A binder for this site must cover a patch of nonpolar side chains while accommodating the glutamates, asparagines and arginine around it, groups that are costly to take out of water without a partner. The mostly helical site belongs to a putative PIN family toxin component of a toxin-antitoxin system from a Solirubrobacterales bacterium.

Target sequence: MTLRALCDTNVLVSAFIAGGPPSRVIESSIEGRVELVLADPVLGELERVLNLKLGFEPERVRNITALLINISVAQIGAPTQPVEAITGDLDDDVVLACGVNAGVHVIVSGDRRHMLPVREHSGIRIISPQALLAELLGEQ

Starting design, a 68-residue minibinder: DEEEEEEEEEEELGKLGQKILNVLKKILKKKEEEESDDDDDDSEILRRLYRAVARLIFRFFILLFRWQ

The predicted pose of the binder on its target:
């Protein structure tokens, strides 16, 4: 069984900027060892970060998000129902709801303040990029 | 200006890479939907090519981030 993983915005940004475990998660998705799921609210925030904080031209931003969409196995829209208050952060609660609606096994985040302390919600584990990679390596 | 043309060429290379990925994915999807042998060698070769192109594009963007 191949894990389905939803990455939060900071993991996706880190995959391109910082390298390390976030980059290895994206490479594992390309290799088919984990199935990447994208949430529209995460993609929207990613686009804003790339353009407004990092200064990328809109066409380059579109090419980056097009790559992510292409390698993903599913794309989930924003929730249409009220979102449960779980993390103490409304934006993070939306990410959790997207994960529930998409039926992912894990949500990948480095957020030690709001996301990682949740540990598990509705059968979905909230784990760091490093923890996901360790799990994938153990399955070899 | 040559620097301006190089930036435009880099953007066009990104678009070309994405077009190549789209074509490969479309071919793979078509083979799965239509009549095909489940274990045919052409599908495996296409999957490996798809993954190689996707890795190249991903690494290309990482390099662009580092040069900014």
């Amino acid at each position: 069984m191949t894990l389905r993983a939803l990455c939060d915005t900071n993991v996706l940004v880190s995959a391109f900027i910082a390298g390390g475990p976030p980059s290895r998660v994206i490479e594992s998705s390309i290799e088919g060892r984990v199935e990447l799921v994208l949430a529209d609210p995460v993609l929207g925030e990613l686009e804003r970060v790339l353009n407004l904080k990092l200064g990328f031209e809109p066409e380059r931003v579109r090419n980056i998000t097009a790559l992510l969409i292409n390698i993903s196995v599913a794309q989930i829209g924003a929730p249409t129902q009220p979102v449960e208050a779980i993390t103490g952060d409304l934006d993070d609660d939306v990410v959790l709801a997207c994960g529930v609606n998409a039926g992912v096994h894990v949500i990948v985040s480095g957020d030690r303040r709001h996301m990682l302390p949740v540990r598990e919600h509705s059968g979905i584990r909230i784990i760091s990029p490093q923890a996901l990679l360790a799990e994938l390596l153990g399955e070899q | 200006d040559e620097e301006e043309e190089e930036e435009e060429e880099e953007e066009e290379l990104g678009k070309l890479g994405q077009k190549i990925l789209n074509v490969l994915k479309k071919i793979l999807k078509k083979k799965e939907e239509e009549e095909s042998d489940d274990d045919d060698d052409d599908s495996e070769i296409l999957r490996r090519l798809y993954r190689a192109v996707a890795r190249l594009i991903f690494r290309f963007f990482i390099l662009l981030f580092r040069w900014q």

All structures and effects here come from comparing computed models, not from measurement. Each mutant is made from the running best, initially the starting design, and every mutation is in the binder.

## Mutant 1

What do F58V and F65L do to predicted binding?

Result: They weaken it greatly and are discarded. On the binder's second helix, F58 lies against target A15, F16, S23, I26, E27, I30 and L67, while binder F65 covers target F16, I17, L50, F56 and I64. The mutant cannot be placed reliably on the target, so its contacts are unknown. Lost nonpolar bulk is a plausible cause, but neither mutation can be blamed alone.

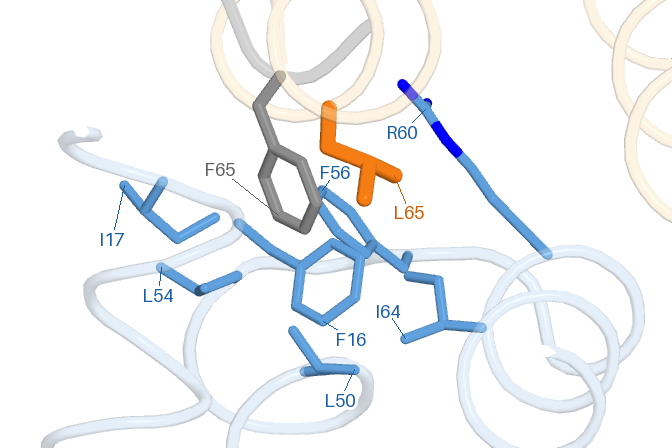
F65L near target F16, I17, F56 and I64, with the old side chain gray, the new one orange and target residues blue. Throughout, dashed lines are the polar contacts of just the one model drawn; a bond that most other predictions lack is treated as absent in the text.

## Mutant 2

Can you explain what Y50S, A54V and F61M do to binding?

Result: They severely impair predicted binding, so the starting design stays. Along the second helix, Y50 originally hydrogen-bonds to target N70, A54 rests on target I30, and F61 meets target F16, N63, I64 and L67. No dependable model of the new complex emerges. Removing aromatic rings or crowding the alanine's space could each contribute.

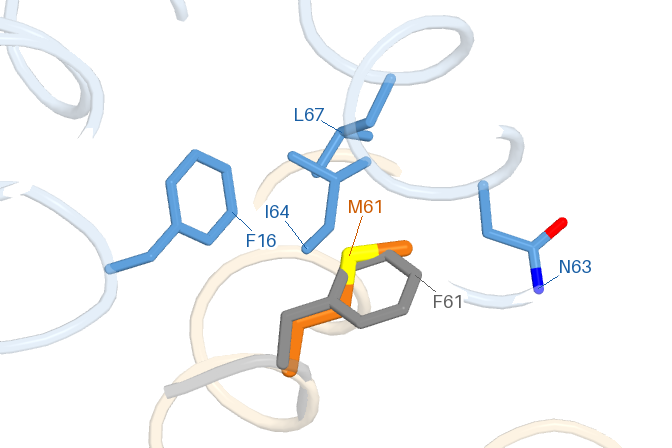
F61M beside target F16, N63, I64 and L67.

## Mutant 3

True or false: G14L, K25R and R66K make the design a weaker binder?

Result: False, it is predicted to bind more strongly and becomes the running best. On the first helix, R25 keeps the lysine's hydrogen bond to the target N70 backbone, adds another to the target S72 backbone and leans against N70. Binder position 14 only grazes target N63 before and after, and position 66 has no lasting contact. Elsewhere, binder E10 and E11 gain salt bridges to target R60. Arginine's broad hydrogen-bonding head may explain the gain, though it is not tested alone.

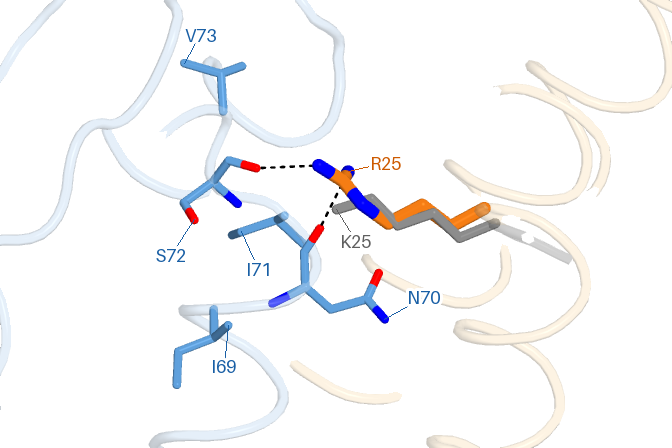
K25R beside target I69, N70 and S72.

## Mutant 4

What do Y50H and F61Y do to binding?

Result: Nothing notable; predicted binding holds steady, and neither is kept. Binder H50 still hydrogen-bonds to target N70 but loses the tyrosine's bond to its backbone. Binder Y61 stays on target F16, I64 and L67, trading N63 for R60. Some contacts of binder E10 and E11 lapse. The similar rings seem to do much the same work.

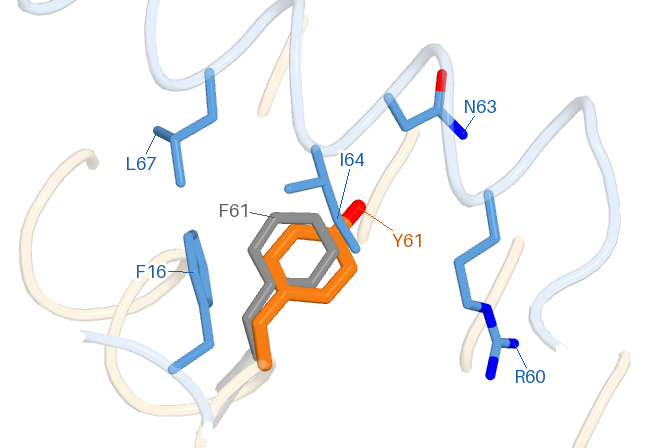
F61Y among target F16, R60, I64 and L67.

## Mutant 5

Can you explain how E10Q and R25H affect binding?

Result: They leave modelled binding about unchanged, and the running best stands. On the first helix, Q10 gives up the salt bridge to target R60, suggesting that this pairing matters little. Binder H25 loses the target S72 backbone but hydrogen-bonds to both the backbone and side chain of target N70, which may compensate.

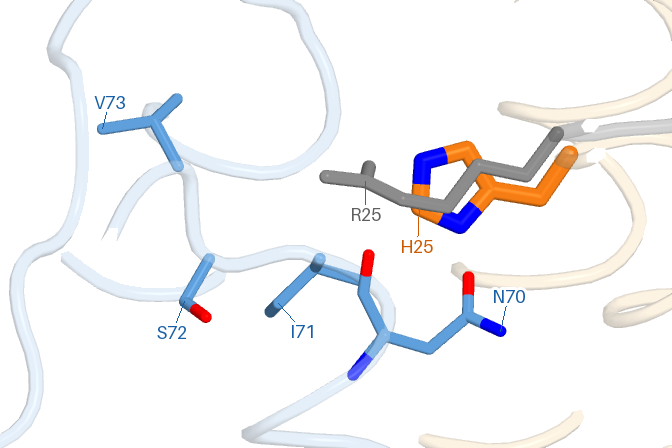
R25H next to target N70 and S72.

## Mutant 6

True or false: K15N and F65I weaken binding to the target?

Result: False, predicted binding strengthens, and both carry forward. On the first helix, K15's salt bridge with target E59 gives way to hydrogen bonds from N15 to target E59 and N63. Binder I65 retains target F16, I17 and F56 but no longer reaches L50 or I64. A short amide may fit the polar rim better than a flexible lysine. Position 65 evidently can do without a ring, which casts suspicion on F58V in mutant 1.

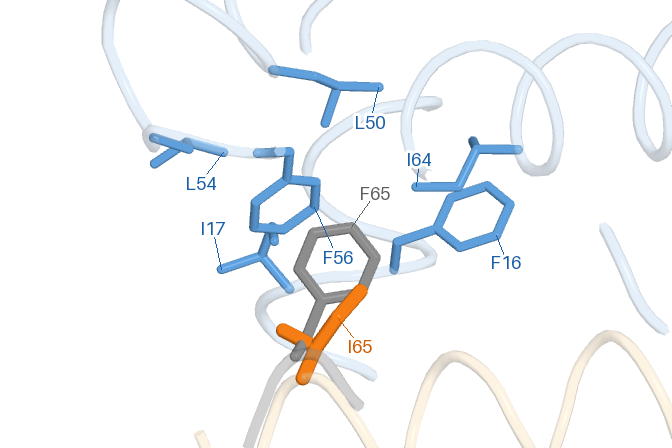
F65I facing target F16, I17 and F56.

## Mutant 7

What do Q18I and N22T do to binding?

Result: They strengthen it in the prediction, giving a new running best. On the first helix, Q18 touches target A66 and hydrogen-bonds to the target N63 backbone; I18 instead nestles against target N63, A66 and L67. Binder T22 preserves the asparagine's hydrogen bond to target N70. Added nonpolar burial plausibly outweighs the loss of binder E10's salt bridge and a hydrogen bond from binder Y50, although the mutations' shares are unknown.

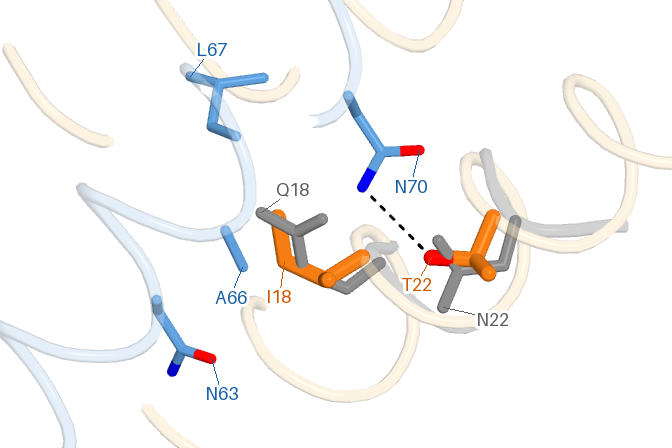
Q18I and N22T along target N63, A66, L67 and N70.

## Mutant 8

Can you explain what N15H, R51Y and L64Q do to binding?

Result: They sharply impair predicted binding and are dropped. Binder H15 loses the hydrogen bond to target E59 and merely brushes target N63. On the second helix, Y51 still lies on target I30 and E31 but lacks the arginine's bond to the I30 backbone. Binder position 64 skims target R60 either way. The lost hydrogen bonds may matter, but the contacts do not fully explain so large a decline.

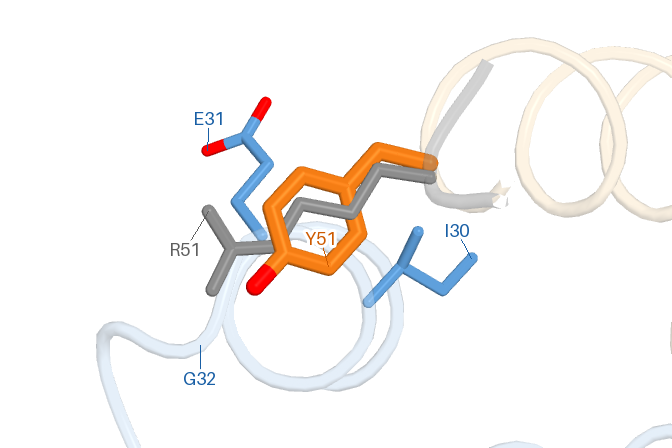
R51Y beside target I30, E31 and G32.

## Mutant 9

True or false: R51Y and R59L make the design a weaker binder?

Result: True, it is predicted to be weaker, so the running best remains. On the second helix, L59 forfeits the salt bridge to target E27 and finds no stable replacement. Binder Y51 stays against target I30 and E31, with the backbone hydrogen bond shifting from I30 to E31. The missing charge pair is a likely cost, but R51Y, shared with mutant 8, may also contribute.

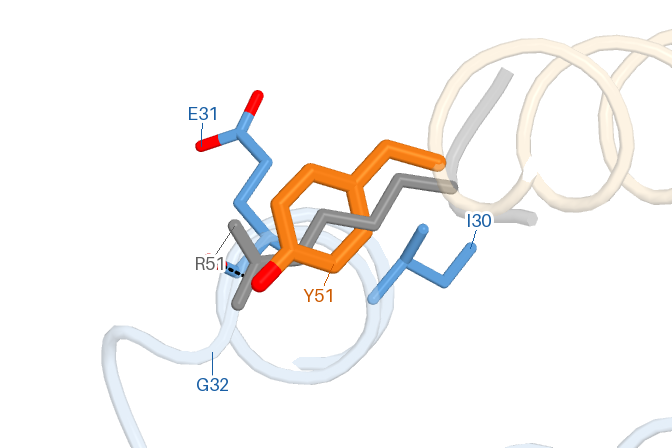
R51Y with target I30, E31 and G32.

## Mutant 10

What do I57F and F58H do to binding?

Result: They greatly weaken computed binding and are not kept. Binder I57 rests on target L67, which the bulkier F57 hardly reaches. Binder H58 hydrogen-bonds to target S23 and the A15 backbone but loses target E27, I30 and L67. Other contacts shift along both binder helices. The new polar bonds apparently cannot repay the disturbed nonpolar packing.

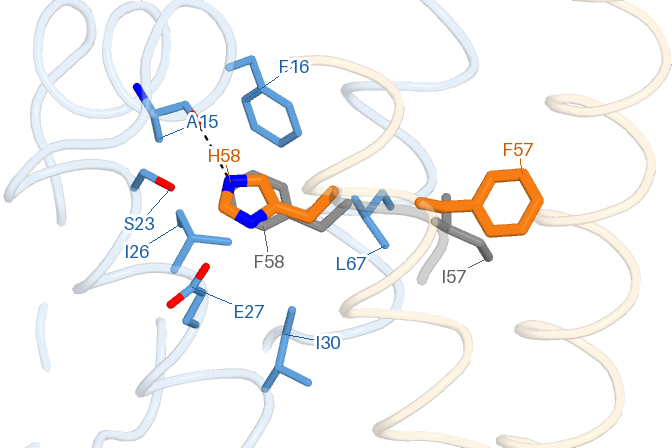
I57F and F58H among target A15, F16, S23, I30 and L67.

## Mutant 11

Can you explain the effect of D1S and Y50F on binding?

Result: They enhance predicted binding and join the running best. Binder position 1 has no persistent target contact in either form. Binder F50 replaces the tyrosine's hydrogen bond to the target N70 backbone with simple packing against that residue. Removing a hydroxyl might lower the cost of shedding water, but the contacts offer no clear explanation.

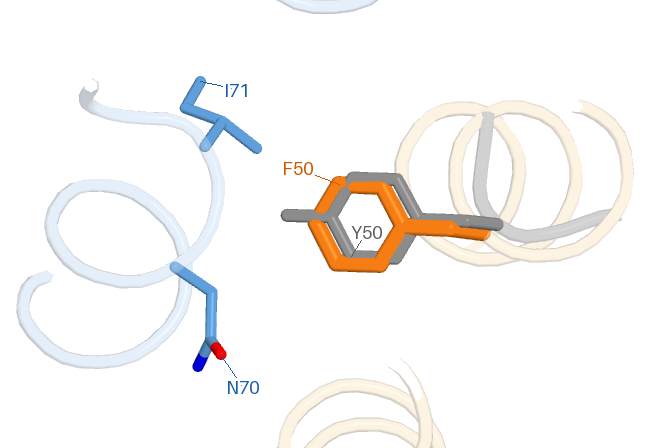
Y50F next to target N70 and I71.

## Mutant 12

True or false: E10N and F61L weaken binding to the target?

Result: False, modelled binding is stronger, and both are kept. Binder N10 loses only a glancing contact with target R60. Binder L61 holds target F16 and I64 while giving up R60, N63 and L67. Meanwhile, binder L14 settles onto target N63 and binder L64 onto target R60. The smaller side chain at 61 may let these residues seat more closely.

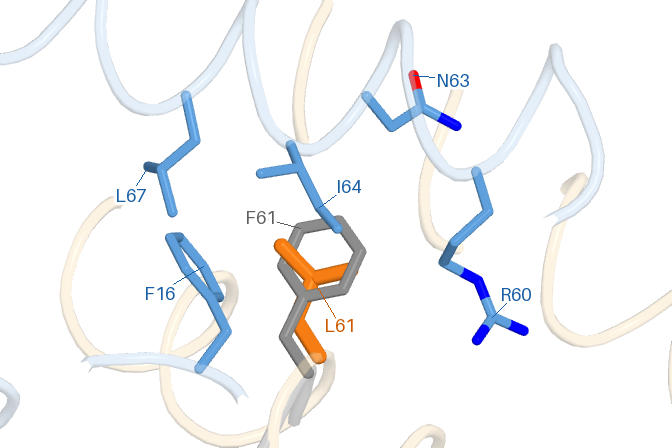
F61L among target F16, R60, N63, I64 and L67.

## Mutant 13

What do L49A and L64I do to binding?

Result: Nothing notable; predicted binding stays level, and neither is adopted. On the second helix, position 49 makes no consistent target contact, and position 64 leans on target R60 as either leucine or isoleucine. That contact seems indifferent to where the side chain branches.

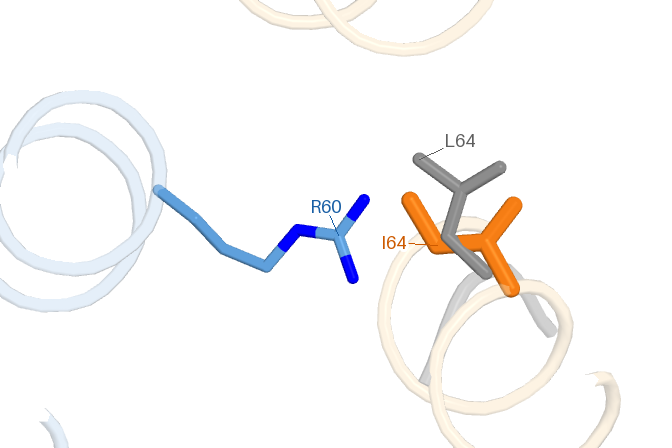
L64I beside target R60.

## Mutant 14

Can you explain what E7N and E32R do to binding?

Result: They leave expected binding essentially unchanged and are set aside. Neither first-helix position engages the target steadily, before or after, which probably explains why even a charge reversal passes unnoticed.

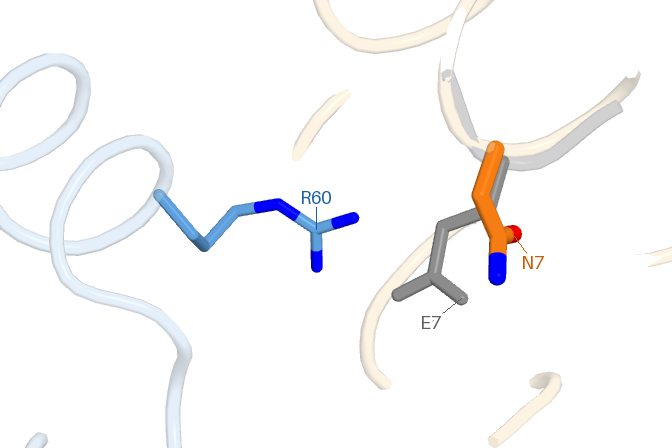
E7N shown with target R60.

## Mutant 15

True or false: I62V and K66H make the design a weaker binder?

Result: False; its predicted binding barely shifts, and the running best stands. Binder I62 grazes target A15, F16 and S23, whereas V62 rests on F16. Binder H66 gains a hydrogen bond to the target I17 backbone, but binder L14 slips off target N63. These small changes may cancel.

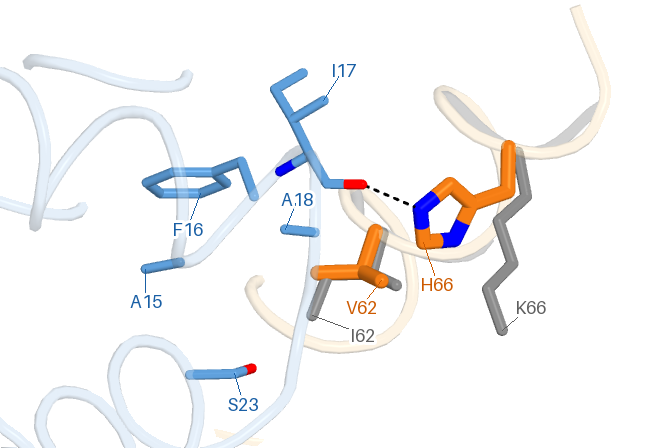
I62V and K66H near target A15, F16, I17 and S23.

## Mutant 16

What do D40P and I62V do to binding?

Result: Very little; computed binding holds steady, and neither carries forward. Binder position 40 sits in a loop with no regular target contact either way. Binder V62 only brushes target A15 and F16, losing the isoleucine's faint touch on S23. Both positions appear peripheral.

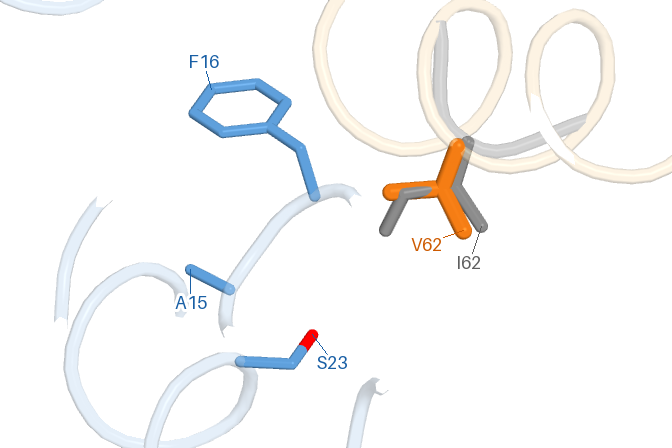
I62V near target A15, F16 and S23.

## What the target wants

The overall best is mutant 12, predicted to bind far better than the start, with a confidently modelled interface. It carries D1S, E10N, G14L, K15N, Q18I, N22T, K25R, Y50F, F61L, F65I and R66K.

Final sequence: SEEEEEEEENEELLNLGIKILTVLRKILKKKEEEESDDDDDDSEILRRLFRAVARLIFRFLILLIKWQ

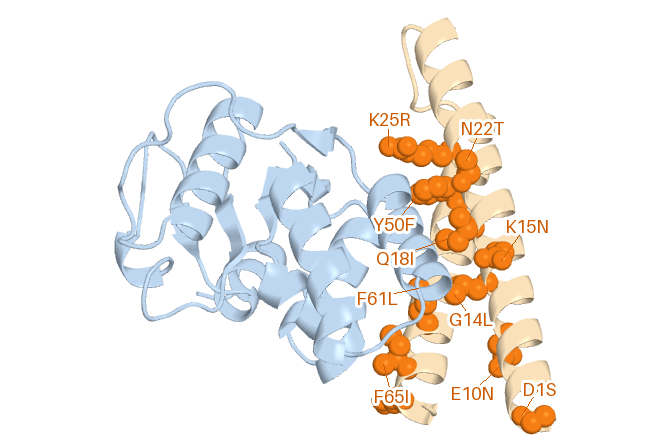
The final complex, with the target pale blue, the binder pale orange and side chains that differ from the start as orange spheres.

The predictions favor a nonpolar core built around binder F58, which spans target F16, I26, I30 and L67. Aliphatic binder residues surround it: A54 on target I30, I18 and I57 on target L67, L61 on target F16 and I64, and I65 on target F56.

At the rim, they favor short polar side chains, with binder N15 bonding to target E59 and N63, and binder T22 to target N70. Binder R25 and R51 reach target backbone groups, while binder E11, R55 and R59 pair with target R60, E31 and E27, respectively. Binder position 50 suits a ring but needs no hydroxyl.

Because mutations always come in groups, individual preferences remain inferences. The predictions disfavor combinations that shrink binder F58 or make it polar, enlarge A54 or I57, cut position 50 down to serine, put histidine at 15, or replace R51 and R59 with uncharged residues.